The starting design was a nanobody set against HicA, the toxin of an alphaproteobacterial toxin-antitoxin system. Its CDR3 loop lay across a helical face and the adjoining loop, with CDR1 and CDR2 at the edge.

Target: MDHRHRKVLHALFAHPVSGNINFTSVQHMLTELGADIDNRSGARIGVTLKGHTVVFHHAHKTLPVEEVLQVKKFLTDSGIDPADYPV

Starting design: QVQLVESGGGLVQAGGSLRLSCAASGSISSEGVKGWYRQAPGKQRELVATISSGGGAYYADSVKGRFTISRDNAKNTVYLQMNSLKPEDTAVYYCRHLYMEDYELVKYWGQGTQVTVSS

In silico complex, binder last:
């Protein structure tokens, strides 16, 4: 995974939780991790990674804190640990 | 305090089978993902297989069709059935459990069990 996307991954797990993470950057990082992204109507996005599927609702350019937490849980449930992708 | 303990490793001839087990020594969350990783001498640790709390399994391409991951929730144990073993499968095999607790990532690694496949 390239260094830019490793930084996005680490930003998702940062303390305090950031409200300033760009959603398109997260989508690109997920795609590089091997996720399949299914853009649906109504700002709904289906993401499948390592056999896990979740639907995110996103209407803005940056992730609100609640959506950052949802992405963290999805990544963890998909077996992704930022420590495996050092910056 | 929880420890993951692997067992079932050993020496086997190519074409043989082994079954690895990973048991937790204490109370551990049933959420998240459990998996097997391996590290051969001079190589980076790599993913072998994972199983989610819902039972969905994922396999690395190099082991698909030969290895099967399973879990026994009552025993809090995860298994790796390894069939048609090849010398390339020789490695230390590690169990990992990864889950989210209070919005924080929690991980446990086992100590590893050696698998050696002779030609």
């Amino acid at each position: 995974m390239d260094h830019r996307h490793r930084k996005v991954l680490h930003a998702l797990f940062a303390h305090p939780v950031s409200g300033n993470i760009n959603f398109t950057s997260v989508q690109h990082m997920l795609t590089e991790l091997g996720a399949d992204i299914d853009n649906r109507s109504g700002a709904r996005i289906g993401v499948t990674l390592k056999g896990h599927t979740v639907v995110f609702h996103h209407a803005h350019k940056t992730l609100p804190v609640e959506e950052v937490l949802q992405v963290k849980k999805f990544l963890t449930d998909s077996g992704i640990d930022p420590a495996d992708y050092p910056v | 305090q929880v420890q993951l303990v692997e067992s079932g490793g050993g020496l086997v001839q190519a074409g043989g089978s082994l079954r690895l087990s990973c048991a937790a020594s204490g109370s551990i969350s049933s959420e998240g993902v459990k998996g097997w990783y391996r590290q051969a001498p001079g190589k980076q640790r790599e993913l072998v297989a994972t199983i989610s709390s819902g039972g969905g399994a994922y396999y690395a391409d190099s082991v698909k069709g030969r290895f099967t991951i399973s879990r026994d929730n009552a025993k809090n144990t995860v298994y790796l059935q390894m069939n048609s073993l090849k010398p390339e499968d020789t490695a230390v095999y590690y169990c990992r459990h990864l889950y989210m607790e209070d919005y924080e990532l929690v991980k446990y690694w086992g100590q590893g069990t050696q698998v050696t496949v002779s030609s």

All structures and outcomes here are a model's predictions, plausible but untested by experiment. Numbering runs sequentially along each chain, not by an antibody scheme. Mutated residues always belong to the binder, and the residues they touch to the target.

In CDR3, Arg96 and Lys107 formed salt bridges with the target's Asp84 and Asp81, while Leu98, Met100 and Leu105 supplied nonpolar packing. Each trial was compared with the parent sequence, the best design up to that point.

Trial 1 changed Ser52 to Gly and Tyr99 to Lys. The serine had no steady contact, and the tyrosine only grazed Thr76. The result was a predicted loss. Contacts were unchanged and offered no explanation.

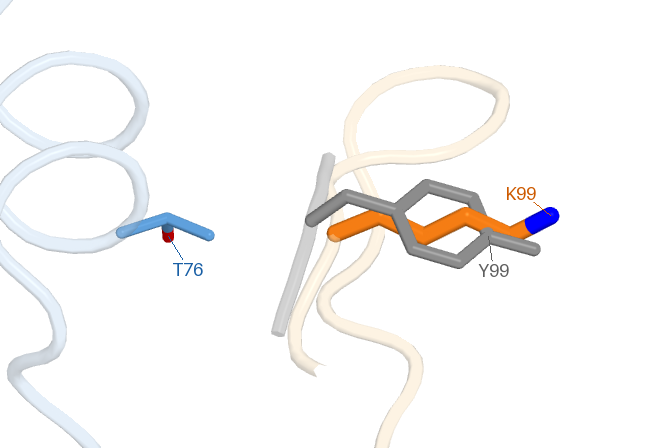
Tyr99 to Lys near the target's Thr76, with the old side chain gray, the new one orange and target residues blue. Only one of the repeated predictions is pictured each time, with dashes for its possible hydrogen bonds; the text follows the consensus of the predictions, so the two can differ.

Trial 2 mutated Val33, which rested on Asp77, to Ser, and Ala57, which had no steady contact, to Thr. A predicted gain made this the parent sequence. Ser33 hydrogen-bonded to the backbone of Thr76 and Gly79, and the binder's Glu31 paired with the target's Lys73. Helix ends expose carbonyls, which probably suited a hydroxyl, though Thr57, brushing Lys50 and Gly51, may have contributed.

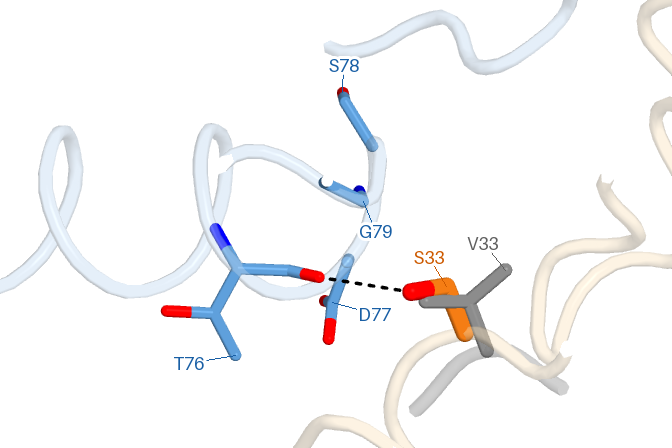
Val33 to Ser beside target residues Thr76 to Gly79.

Trial 3 combined Leu98 to Pro with Glu104 to Ser. The leucine lay against Thr76 and Gly79 through Asp81, and the glutamate hydrogen-bonded to His15. A large predicted loss followed, with no reliable binding pose. Proline may have distorted CDR3 while removing central packing.

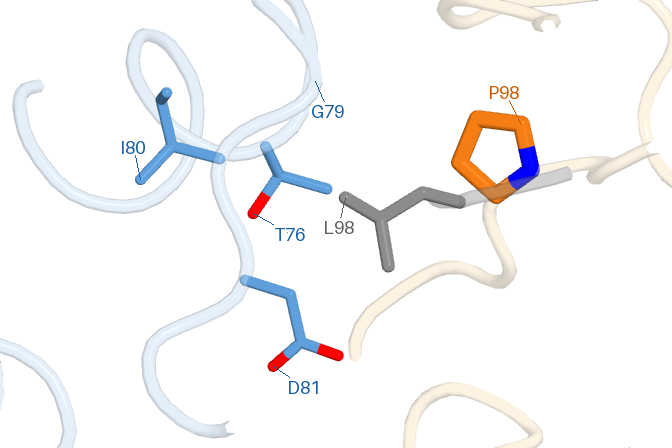
Leu98 to Pro, overlaid on the parent's pose, near the target's Thr76 and Gly79 to Asp81.

Trial 4 changed Gly54 to Asp, Thr57 back to Ala and Leu105 to Met. The glycine had no steady partner, the threonine brushed Lys50 and Gly51, and the leucine touched Phe13 and Asp81. All were carried forward after a predicted gain. Asp54 hydrogen-bonded to His52, flexible Met105 also reached Thr76, and the binder's Glu104 paired with the target's Lys72. Together these apparently outweighed lost contacts in CDR1.

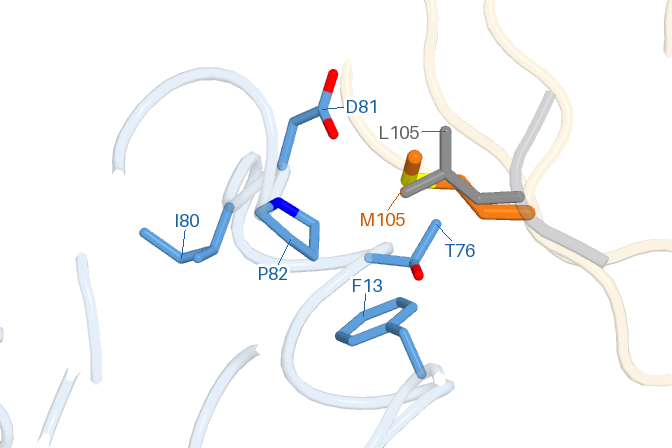
Leu105 to Met among the target's Phe13, Thr76 and Ile80 to Pro82.

Trial 5 introduced Ala57 to Ile, Tyr58 to Arg and Leu98 to Arg. The alanine was peripheral, the tyrosine leaned on Lys50, and the leucine covered Gly79. The predicted loss was large, and the binder found no dependable placement. Positive charge beside Lys50, or a charge buried at position 98, could have been responsible.

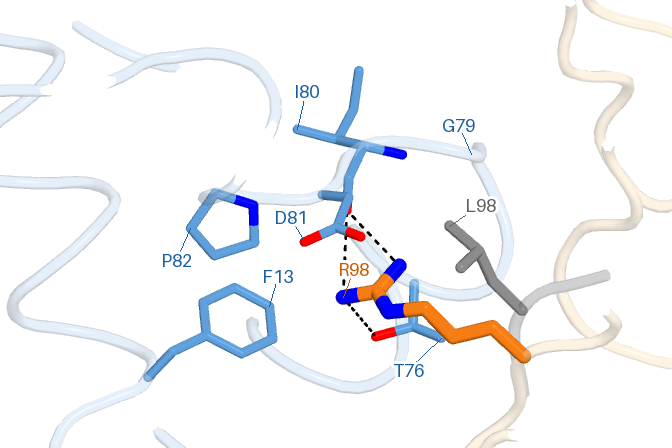
Leu98 to Arg near the target's Phe13, Thr76 and Gly79 to Pro82.

Trial 6 mutated Asp54 to Gly, Tyr103 to Gly and Glu104 to Thr. Their partners had been His52 for the aspartate, Leu69 and Lys72 for the tyrosine, and His15 and Lys72 for the glutamate. This brought a predicted loss. Of those interactions, little but the backbone hydrogen bond from position 103 to Lys72 survived, suggesting that the smaller residues could not reach.

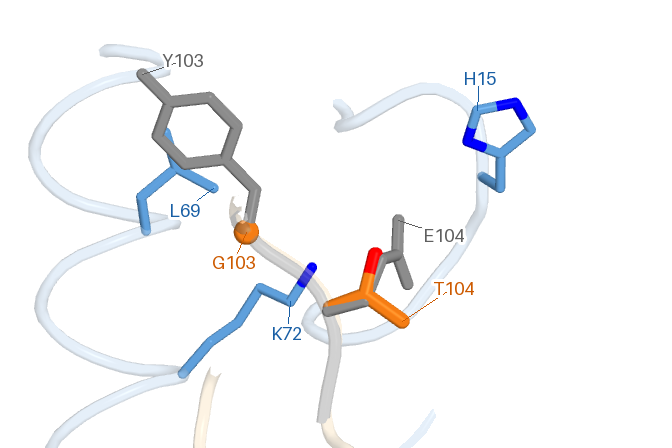
Tyr103 to Gly and Glu104 to Thr near the target's His15, Leu69 and Lys72.

Trial 7 changed Gly56 to Ala, Leu98 to Pro and Tyr99 to Phe. Only the leucine, on Gly79, had made more than a glancing contact. The model gave a large predicted loss and no settled complex. Proline, shared with trial 3, was the likeliest cause.

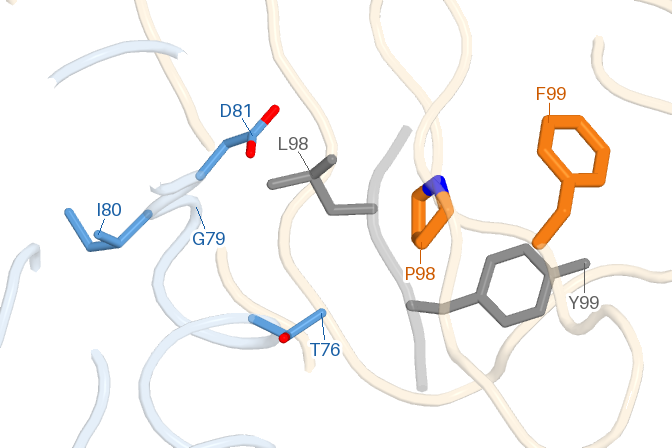
Leu98 to Pro and Tyr99 to Phe, overlaid on the parent's pose, near the target's Thr76 and Gly79 to Asp81.

Trial 8 took Thr50, which skimmed the target's Lys50, to Ile, and Ser52, which touched the target's His52, to Tyr. The pair produced a predicted loss. Tyr52 bonded to the Lys50 backbone and reached Asp77 and Ser78, but the binder's Asp54 lost its bond to His52. The ring may have displaced a more useful contact.

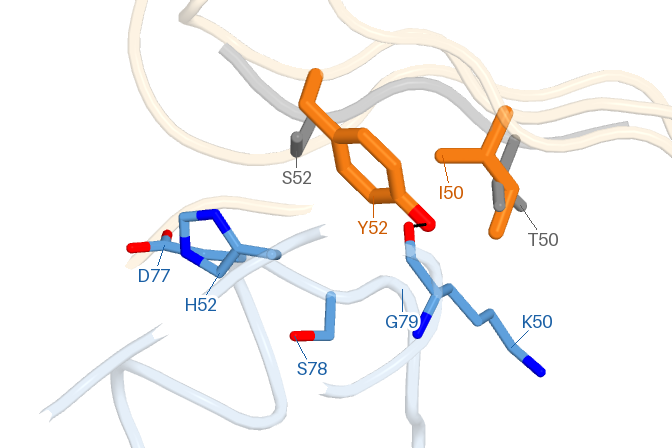
Ser52 to Tyr and Thr50 to Ile near the target's Lys50, His52 and Asp77 to Gly79.

Trial 9 made the mutations Thr50 to Tyr, Asp54 to His, Gly56 to Ser and Arg96 to Tyr. The threonine and glycine grazed Lys50, the aspartate bonded to His52, and the arginine held Asp84 and the Gly79 backbone. A large predicted loss resulted. Each new CDR2 residue made a hydrogen bond, yet Tyr96 had no steady contact. Removing the arginine's charge from this acidic patch probably cost more than those bonds returned.

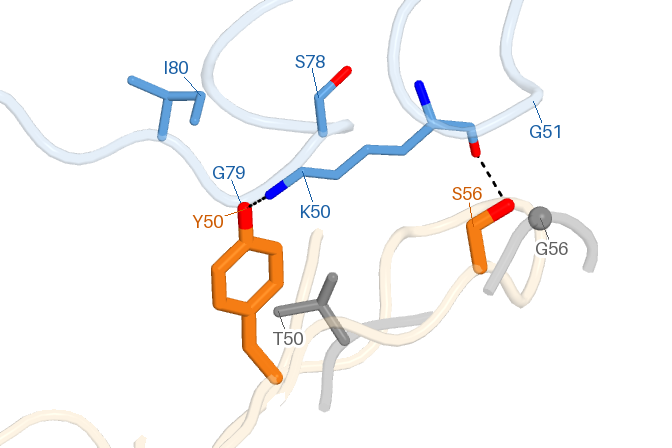
Thr50 to Tyr and Gly56 to Ser near the target's Lys50, Gly51 and Ser78 to Ile80.

Trial 10 changed the peripheral Ala57 to Leu, and Tyr103, which touched Leu69 and Lys72, to His. The prediction was essentially unchanged, and the parent sequence stayed. His103 kept the tyrosine's contacts and Leu57 remained marginal, suggesting tolerance at both positions.

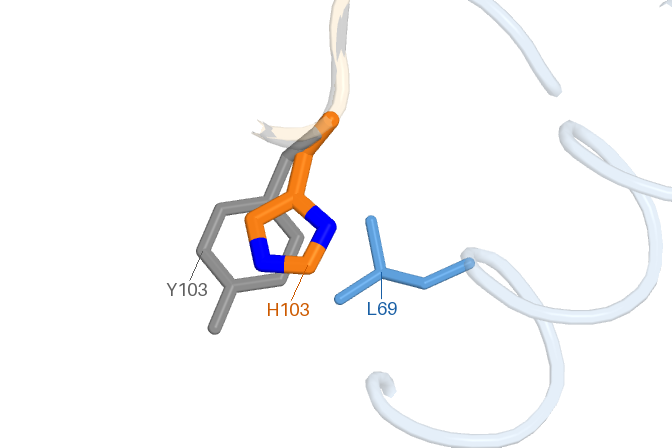
Tyr103 to His beside the target's Leu69.

Trial 11 combined Ser33 to Thr, Tyr58 to Asp, Tyr103 to Val and Glu104 to Arg. The old residues touched, respectively, Asp77; Lys50; Leu69 and Lys72; and His15 and Lys72. The outcome was a large predicted loss, although Thr33 added backbone hydrogen bonds and Asp58 formed a salt bridge with Lys50. Reversing the charge near Lys72 or removing the ring at 58 may have hurt, but the contacts did not settle it.

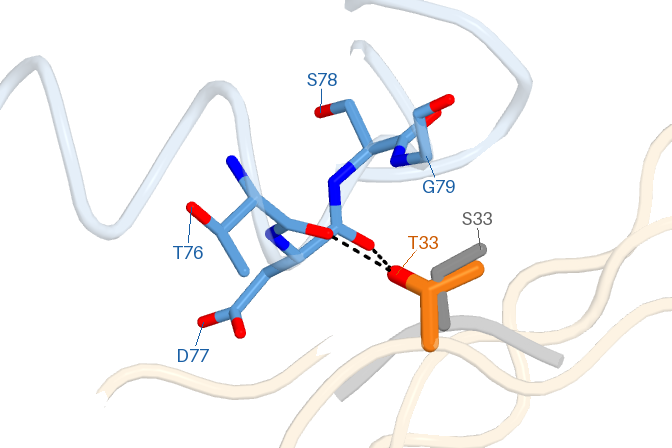
Ser33 to Thr beside target residues Thr76 to Gly79.

Trial 12 mutated Ser33 to Arg, Lys34 to Arg, Ala57 to Thr and Tyr103 to Val. The serine rested on Asp77, the lysine and alanine touched little or nothing, and the tyrosine met Leu69 and Lys72. With a predicted gain, this became the parent sequence. Arg33 bonded to the backbone of Lys50 and Asp77 and lay along Ser78 and Gly79, while the other positions' contacts were unchanged. Its long reach was the likely benefit, though it was not tested alone.

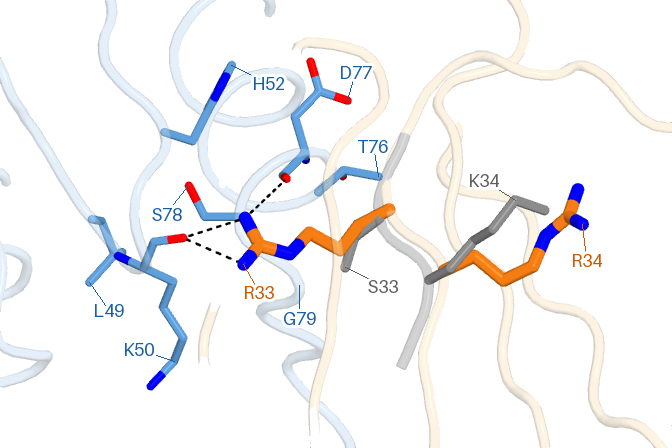
Ser33 to Arg and Lys34 to Arg near the target's Leu49, Lys50, His52 and Thr76 to Gly79.

Trial 13 changed Gly32 to Met, Gly56 to Thr, Leu98 to Ile and Met105 to Trp. The glycines grazed Asp77 and Lys50 respectively, the leucine covered Gly79, and the methionine touched Phe13, Thr76 and Asp81. There was a large predicted loss, with no trustworthy pose. Added bulk and branching may have prevented a close fit.

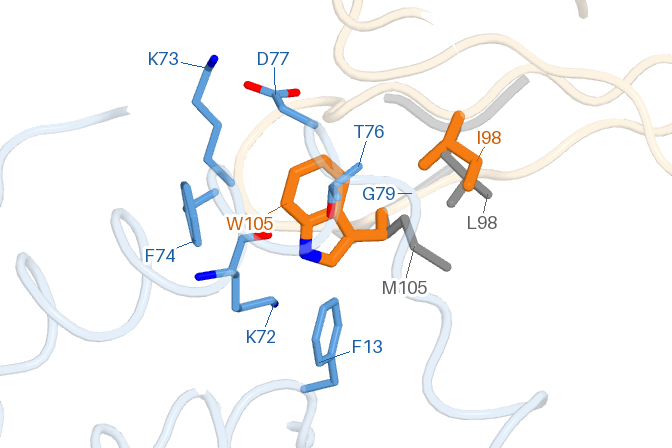
Met105 to Trp and Leu98 to Ile, overlaid on the parent's pose, near the target's Phe13, Lys72 to Phe74, Thr76, Asp77 and Gly79.

Trial 14 took Tyr58, on Lys50, to Met, and Leu98, on Gly79, to Trp. The predicted loss was large. Both replacements kept those partners, but the binder's Arg96 lost its bond to the Gly79 backbone, perhaps crowded out by the indole.

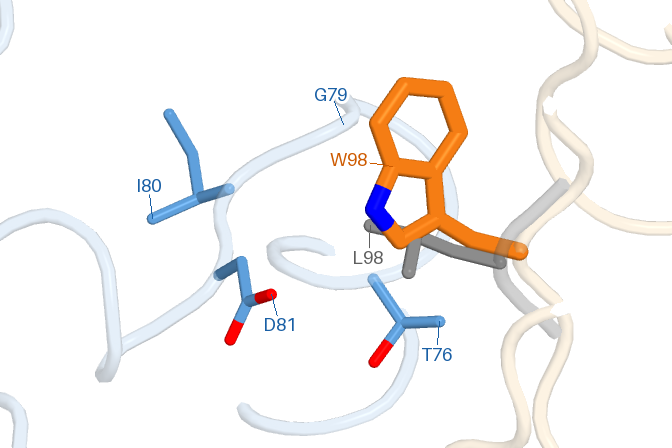
Leu98 to Trp near the target's Thr76 and Gly79 to Asp81.

Trial 15 changed Arg33 to Val and Met105 to Gln. The arginine spanned Lys50 and Asp77 through Gly79, and the methionine touched Phe13, Thr76 and Asp81. This gave a predicted loss. Val33 touched only Asp77, and Gln105's new bonds to Thr76 and the Ile80 backbone apparently did not compensate.

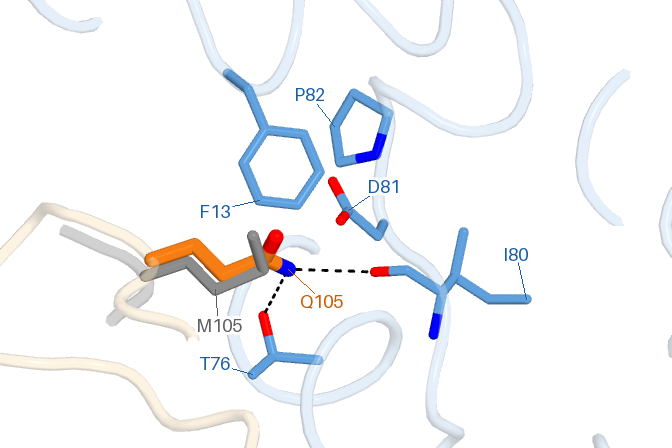
Met105 to Gln among the target's Phe13, Thr76 and Ile80 to Pro82.

Trial 16 introduced Asp54 to His, Leu98 to His and Lys107 to Asn, at residues that engaged His52, Gly79 and Asp81 respectively. A large predicted loss left the placement uncertain. Losing both a salt bridge and nonpolar packing plausibly undermined CDR3's hold.

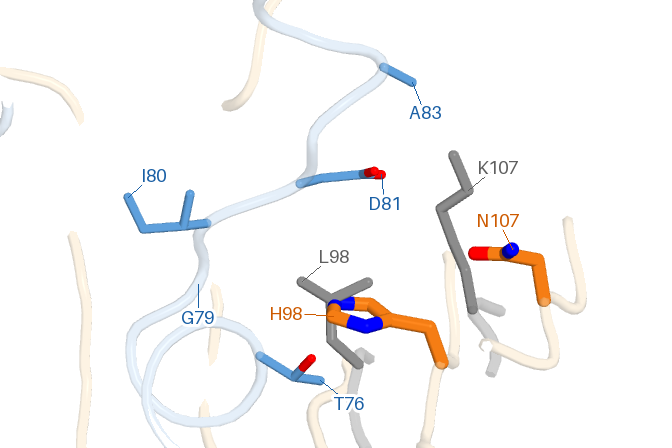
Leu98 to His and Lys107 to Asn near the target's Thr76, Gly79 to Asp81 and Ala83.

Trial 17 mutated Ser52 to Trp, Tyr58 to Asp and Leu98 to Phe. The serine skimmed His52 and Asp77, the tyrosine leaned on Lys50, and the leucine covered Gly79. The predicted loss was large, and no convincing pose emerged. The new rings may have been too bulky.

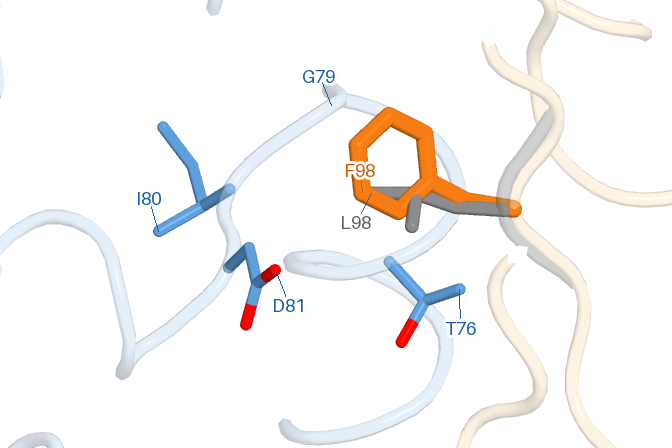
Leu98 to Phe, overlaid on the parent's pose, near the target's Thr76 and Gly79 to Asp81.

The best design came from trial 12, a large predicted gain over the start with a confidently modelled interface. It carried Arg33, Arg34, Asp54, Thr57, Val103 and Met105.

Final design: QVQLVESGGGLVQAGGSLRLSCAASGSISSEGRRGWYRQAPGKQRELVATISSDGGTYYADSVKGRFTISRDNAKNTVYLQMNSLKPEDTAVYYCRHLYMEDVEMVKYWGQGTQVTVSS

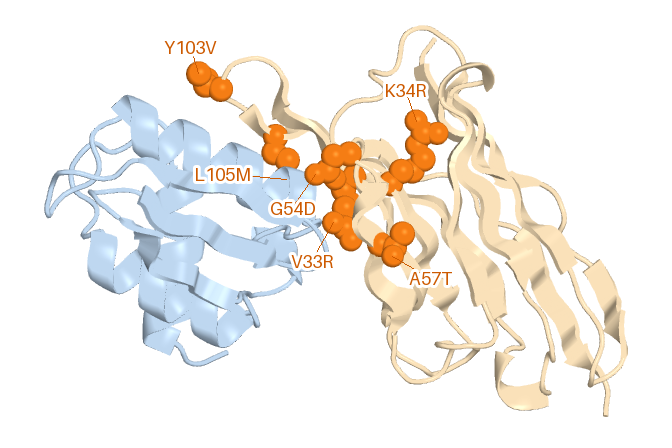
The final complex, target pale blue and binder pale orange, with side chains that differ from the start as orange spheres.

The predictions favored a binder centered on the target's Thr76 to Asp84 stretch. They favored leucine at 98 over Gly79: every replacement accompanied a large predicted loss, though none was made alone. Around it they favored positive Arg96 and Lys107 facing the target's Asp81 and Asp84, flexible nonpolar methionines at 100 and 105, and a long hydrogen-bond donor at 33 for exposed backbone carbonyls. At the edges, the preferred residues were Asp54 for the target's His52, Tyr58 for Lys50 and Glu104 for His15, while positions 57 and 103 accepted varied side chains. The predictions argued against large rings at binder position 52, against removing the paired charges, and against adding peripheral hydrogen bonds at the expense of the central fit.